# Reading a nanobody interface through its side chains

Our target was a bacterial ArsR family transcriptional regulator.

Target sequence: MSPRKFFHPDVSELTLHRILFALSDPTRLAVVLDLLKDGERASGDLLAESVPRSTMTHHLKILREAGVTRTRPEGMRCLISLRREDVDARFPGLLDAIMAHGGAEASAP

Starting nanobody, numbered sequentially along the chain: EVQLVESGGGLVQPGGSLRLSCAASGFTSSILVMGWFRQAPGQEREFVALIILVFGVGDYSDSARGRFTISRDNAKNTVYLQMNSLKPEDTGVYFCAAIAFRRGSIPRLQRYWGQGTQVTVSS

Co-folded model of the target and the binder:
């Protein structure tokens, strides 16, 4: 059974193509857009759609192992946040561009 | 119609250089990333280089780093791959790739592929 260890790649191991693959799924992209807006969220609070919990756990694993998110255990739940500082350091402007396009409807005049 | 049109492939001797171009047209939303993948016969398509168009930040595979340079011309929605010090191992079909937001009610990234251009490094 998976213990409390969550593997996160080192900043130097981040690659653009792996991050982009992790974002290629609409559910994973929606999670990232939510985290860009609201910061840290409990994994159970990320269900914007009717996505089964086991499916969401799989998506969060993909995001974590690509280095997009960080999982921090807290009691009986896991808190999810973006590794924004790391991704911005390696790929300046990537997350800003994603936020701008994902929020375009909300920012329209 | 979305199109990615590659050019610049060809036959070159080891140690030589080629410059690939990929022009994007027909996109209705901003392109986030463009770049190149390659495929040798009997192999899976592998990452070569990608560039974030807005900021010009590129990333390379280990085999490309130091020998290949990706660059952009945003006015033309075109990216270039300057390939120097070519080796026989670089032989393959080079596919342009673009990643852009898809129009719709939910946010979605869509990957697009060109038809590919042949690069052959042989004596």
């Amino acid at each position: 059974m998976s213990p409390r260890k969550f593997f996160h790649p080192d900043v130097s191991e981040l690659t653009l193509h792996r991050i982009l693959f992790a974002l290629s799924d609409p559910t994973r992209l929606a999670v990232v857009l939510d985290l860009l807006k609201d910061g840290e969220r409990a994994s159970g609070d990320l269900l914007a759609e009717s996505v089964p919990r086991s499916t969401m756990t799989h998506h969060l694993k993909i995001l974590r192992e690509a280095g997009v998110t960080r999982t921090r255990p807290e009691g009986m739940r896991c808190l999810i946040s973006l590794r924004r500082e790391d991704v911005d350091a390696r790929f300046p402007g990537l997350l800003d561009a994603i936020m701008a396009h994902g929020g375009a409807e909300a920012s329209a005049p | 119609e979305v199109q990615l049109v590659e050019s610049g492939g060809g036959l070159v001797q080891p140690g030589g250089s080629l410059r690939l171009s990929c022009a994007a047209s027909g996109f209705t939303s901003s392109i986030l990333v463009m770049g190149w993948f390659r495929q040798a016969p009997g192999q899976e398509r592998e990452f070569v280089a990608l560039i974030i168009l807005v900021f010009g930040v590129g990333d390379y595979s280990d085999s490309a780093r130091g020998r290949f340079t990706i660059s952009r011309d945003n006015a033309k929605n075109t990216v270039y791959l300057q390939m120097n010090s070519l080796k026989p191992e670089d032989t393959g079909v080079y596919f342009c790739a673009a990643i852009a937001f898809r129009r719709g009610s939910i946010p979605r990234l869509q990957r697009y592929w060109g038809q590919g251009t042949q690069v052959t490094v042989s004596s």

Every structure and binding outcome here was computed rather than measured.

## 1. F55H/R108T/L109Y

Grafting F55H/R108T/L109Y onto the starting nanobody greatly loosened its predicted grip. The binder's F55, in CDR2, had rested on target G93, while R108 and L109, in CDR3, had met target P26 and L23. This candidate could not be placed reliably, so the start remained the current lead.

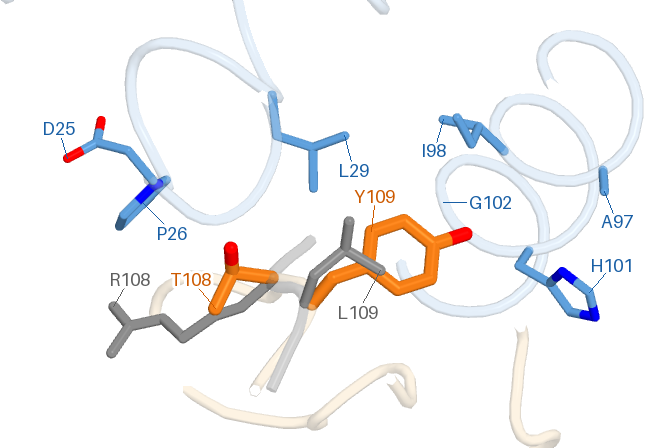
L109Y/R108T near target P26 and L29, with old side chains gray, new ones orange and target residues blue. These views use one predicted model apiece and draw its polar contacts as dashes; the text goes by what most predictions agree on, which may be fewer bonds.

## 2. D59I/P107W/R108W

The outcome of D59I/P107W/R108W was a large loss of predicted binding. In CDR2, D59 had hydrogen-bonded to the backbone of target L16, which an isoleucine side chain cannot do. The tryptophans may also have crowded target L33 and P26, but no dependable structure emerged to show it.

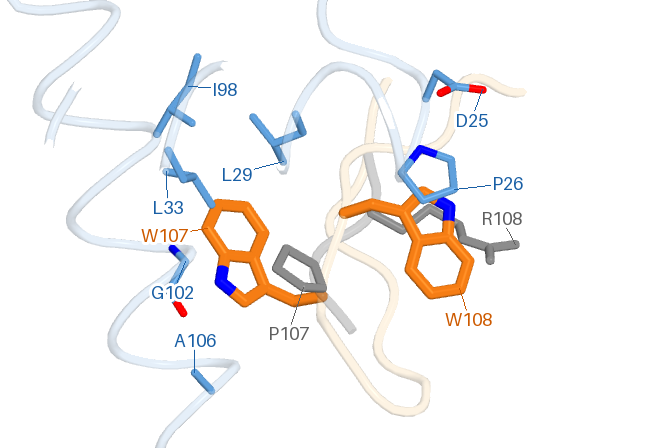
P107W/R108W near target P26, L29 and L33.

## 3. D59S/F101L/R108D

What D59S/F101L/R108D did to modelled binding was reduce it sharply. It shortened the side chain bonded to target L16, removed a CDR3 ring from target I98 and H101, and reversed a charge beside target P26. Its own contacts were uncertain.

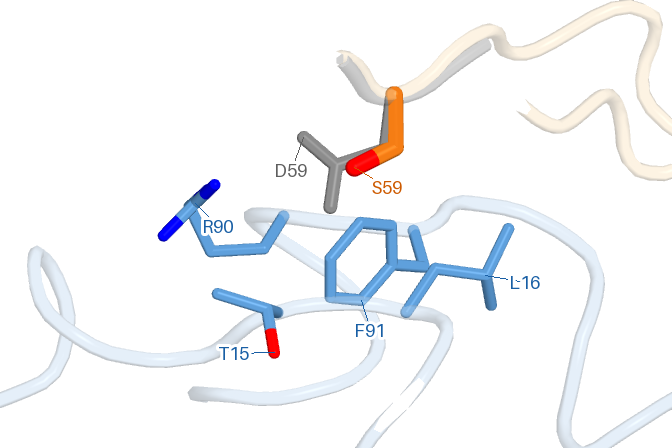
D59S overlaid on the earlier pose, near target L16, R90 and F91.

## 4. V33Y/L50I/F55N

Here's what V33Y/L50I/F55N did: it lowered predicted affinity steeply, leaving no clear binding mode. V33, in CDR1, had touched target L20, and L50, in CDR2, had lain against target L16 and H17. Tyrosine was perhaps too bulky for that helix face.

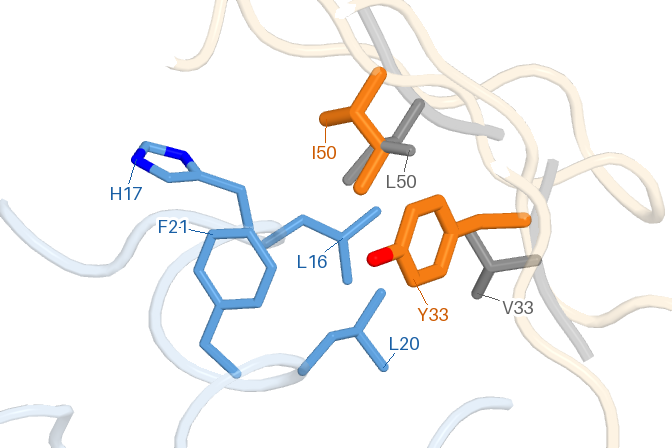
L50I/V33Y near target L16, H17 and L20.

## 5. S30G/F55I/V57W

In short, S30G/F55I/V57W was a major predicted setback. S30, in CDR1, had only grazed target H101, whereas F55 and V57 had covered the target loop at G93 and P92. Reshaping that cover may have hurt, though the model was too uncertain to tell.

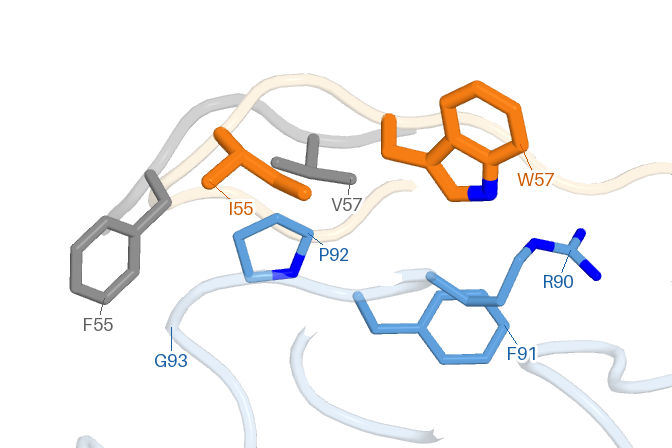
V57W/F55I near target P92 and G93.

## 6. V57L/D59K/I99L

For V57L/D59K/I99L, computed affinity was far below the current lead's, with no settled pose. The leucines changed the shapes facing target P92 and L20. Lysine reversed the charge at binder position 59 and could not accept a hydrogen bond as aspartate could.

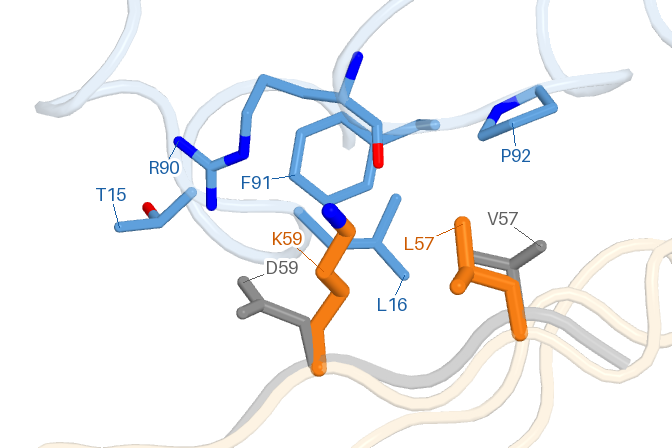
D59K/V57L overlaid on the earlier pose, near target L16, R90 and P92.

## 7. V33I/F101L/P107K

Putting V33I/F101L/P107K onto the current lead weakened its expected hold severely. The candidate added bulk beside target L20, lost the ring against target I98 and H101, and put a charge where proline had met target L33. Without a trustworthy complex, we could not separate these effects.

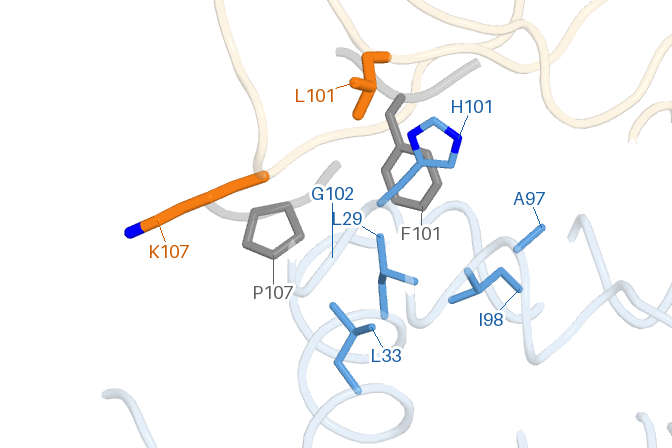
F101L/P107K overlaid on the earlier pose, near target L33, I98 and H101.

## 8. S30H/D59L/P107V

The result of S30H/D59L/P107V was a heavy loss of modelled binding, with no reliable placement. Leucine could not keep D59's hydrogen bond to target L16, and valine lacked the ring that may have braced CDR3 against target L33.

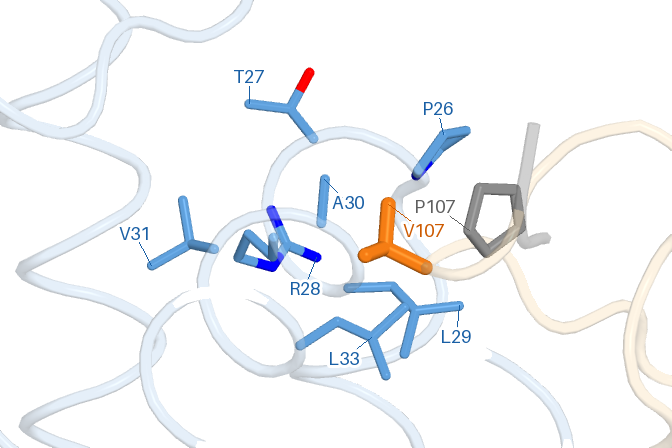
P107V overlaid on the earlier pose, near target L29 and L33.

## 9. V57I/I99T/L109Y

Relative to the current lead, V57I/I99T/L109Y cut predicted binding drastically. I99 and L109 had given CDR3 a hydrophobic footing on target L20 and L23. Polar threonine and bulky tyrosine plausibly suited those leucines less well, although the new arrangement was unresolved.

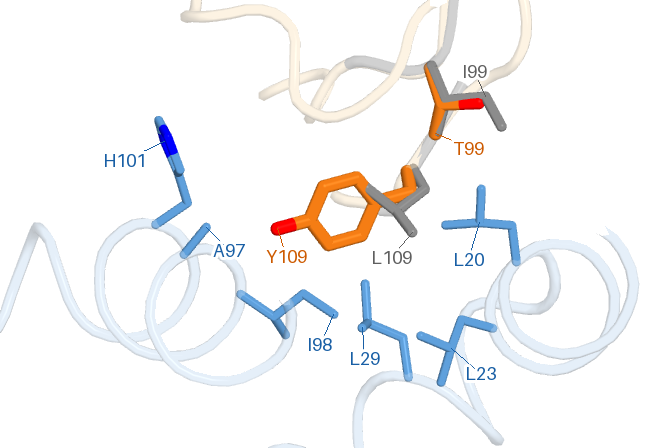
L109Y/I99T overlaid on the earlier pose, near target L20 and L23.

## 10. L50Y/V57F/P107R

Here's what L50Y/V57F/P107R did: it lowered expected affinity by a wide margin. Larger side chains replaced those touching target L16, H17, P92 and L33. Crowding was a reasonable guess, but there was no credible pose to check.

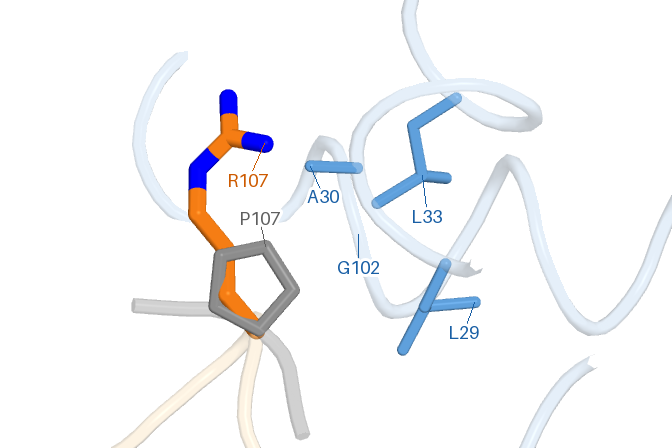
P107R overlaid on the earlier pose, near target L29 and L33.

## 11. L32I/V54A/F101S

In short, L32I/V54A/F101S was a predicted improvement. In CDR1, L32 had touched target L94, whereas I32 lay along the target helix at A97, I98 and H101. The binder's S101 kept contact with target H101 but gave up target I98, which binder L109 picked up while leaving target L23. Position 54, in CDR2, made no lasting contact either way.

Isoleucine's branching may have fitted the helix better, though it was never tested alone. This candidate became the current lead.

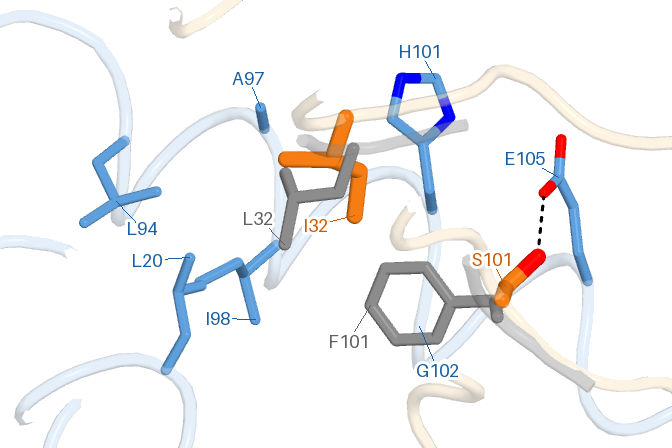
F101S/L32I near target L94, A97, I98 and H101.

## 12. S29R/S105N/P107A

For S29R/S105N/P107A, predicted affinity was far lower than the current lead's, and the binding mode was unclear. Neither S29 in CDR1 nor S105 in CDR3 had held a steady contact, but P107 had leaned on target L33. That made losing proline a suspect, without proving it responsible.

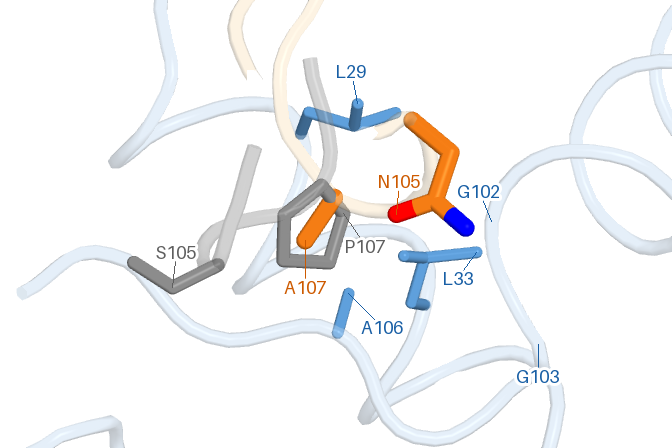
P107A/S105N near target L29, L33 and G102.

## 13. S101F/S105P/Q110I

Grafting S101F/S105P/Q110I onto the current lead improved its modelled grip. Where serine had reached only target H101, the restored phenylalanine also met target L29 and G102. The binder's S29 backbone gained a hydrogen bond to target H101, and binder R103 bonded to that histidine's backbone. Binder L109 returned from target I98 to L23, while D59 lost a salt bridge with target R90.

Positions 105 and 110 had no stable contacts before or after, so any contribution was probably indirect, perhaps through the shape of CDR3. All three replacements were carried forward.

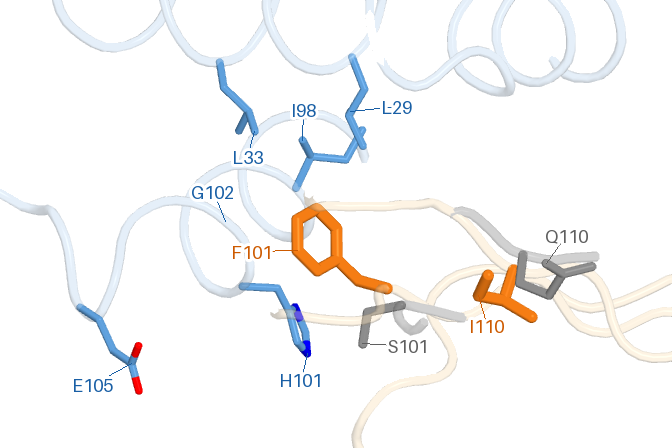
S101F/Q110I near target L29, H101 and G102.

## 14. S30G/P107L/L109D

The outcome of S30G/P107L/L109D was a steep loss of computed binding, with no convincing complex. Proline was gone from beside target L33, and aspartate replaced the leucine against target L23. Burying a charge on that hydrophobic patch would probably have been costly.

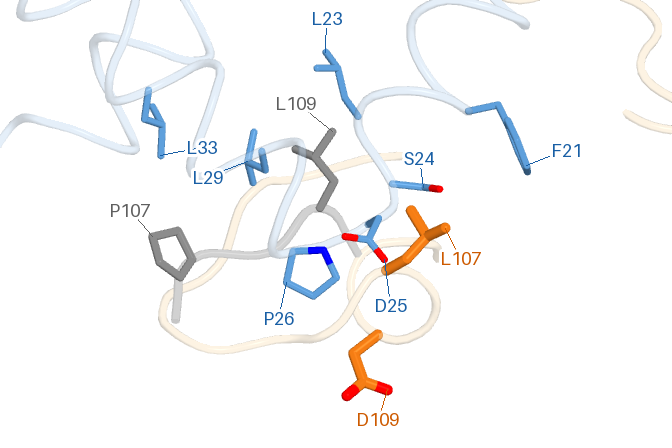
P107L/L109D overlaid on the earlier pose, near target L23, L29 and L33.

## 15. I32L/I52L/F101N

What I32L/I52L/F101N did to predicted binding was reduce it greatly. Binder position 32 shifted from target A97 to I98. In CDR2, position 52 traded target L16 for L94, L50 also left target L16, and D59 left target F91. N101 hydrogen-bonded to the backbone of target H101 but lacked the ring's contacts with target L29 and G102, and binder S29 lost its hydrogen bond.

New contacts, from V33 to target L16 and from D59 to target T15 and H17, apparently did not compensate.

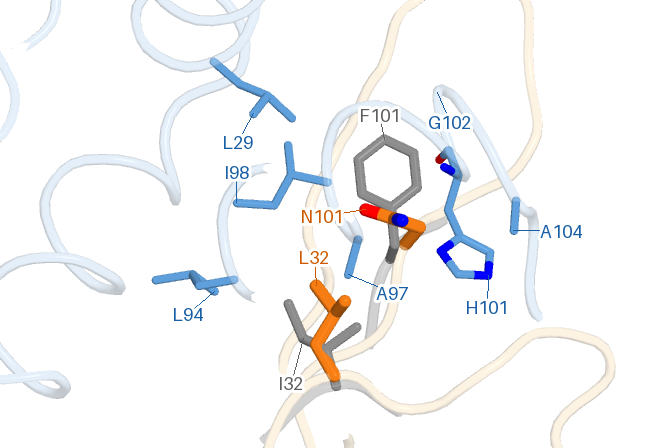
F101N/I32L near target A97, I98 and H101.

## 16. I52V/F55S/I99V

Here's what I52V/F55S/I99V did: it raised predicted affinity. F55 had lain across target P92 and G93, whereas S55 touched that proline and hydrogen-bonded to its backbone. V52 kept target L16 and exchanged target F91 for L94, V99 stayed on target L20, and binder L109 added target L29.

A small hydroxyl can suit an exposed loop carbonyl, and the valines preserved hydrophobic contact with less bulk. Any of these might have helped, and all three entered the current lead.

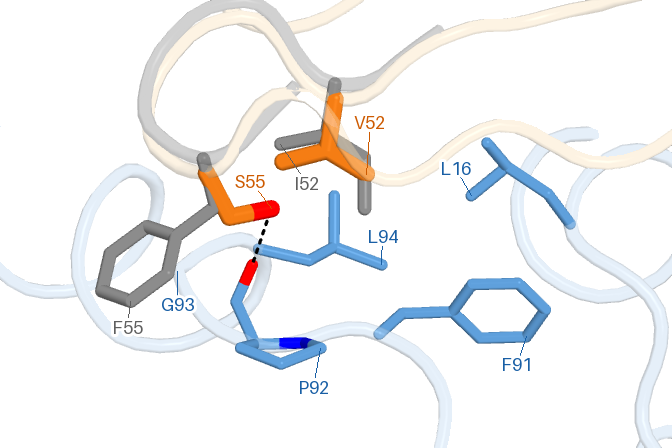
I52V/F55S near target L16, P92 and L94.

## 17. F101T/R103F/R108W

In short, F101T/R103F/R108W was a predicted setback. T101 kept target H101 but lost G102. F103 touched that glycine, at the cost of arginine's hydrogen bond to the backbone of target H101. W108 stayed on target P26, and binder V33 gained target L16. The lost bond and smaller side chain at 101 may have outweighed the gains, and the current lead stood.

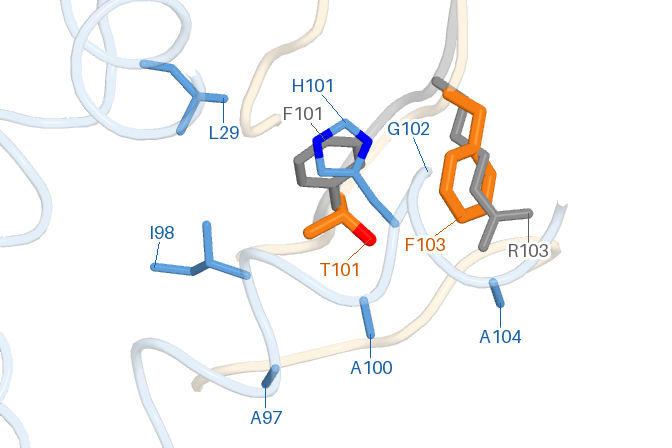
F101T/R103F near target H101 and G102.

## What the predictions favored

The best design was candidate 16, with far better predicted binding than the start. It carried L32I/I52V/V54A/F55S/I99V/S105P/Q110I.

Final sequence: EVQLVESGGGLVQPGGSLRLSCAASGFTSSIIVMGWFRQAPGQEREFVALIVLASGVGDYSDSARGRFTISRDNAKNTVYLQMNSLKPEDTGVYFCAAVAFRRGPIPRLIRYWGQGTQVTVSS

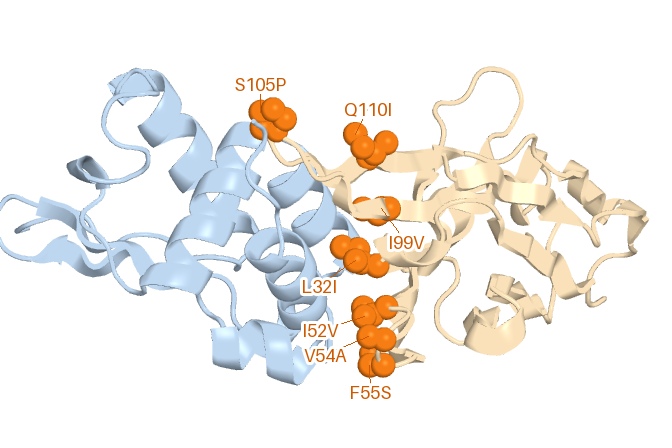
The final complex, with the target pale blue, the binder pale orange and side chains that differ from the start as orange spheres.

The predictions favored compact hydrophobic side chains on the target's helices: I32 against target A97 and I98, V33 and V99 against target L20, and L50 and V52 against target L16. Framework aromatics F37 and F47 met target H17. In CDR3, F101 covered target H101 and G102, I106 and R108 met target P26, P107 met target L33, and L109 spanned target L23 and L29.

Around that packing, they favored polar side chains bonded to the target's backbone: D59 to target L16, R103 to target H101, and S55 to target P92, which binder V57 also touched.

Because replacements always came in groups, the cautions were inferences. Every candidate that replaced D59, P107 or L109, or enlarged V33 or V57, fared far worse. Binder position 101 was more forgiving, since serine appeared there in an improved candidate. Overall, the predictions favored keeping the aspartate and proline, and avoiding extra bulk or charge against the target's leucines.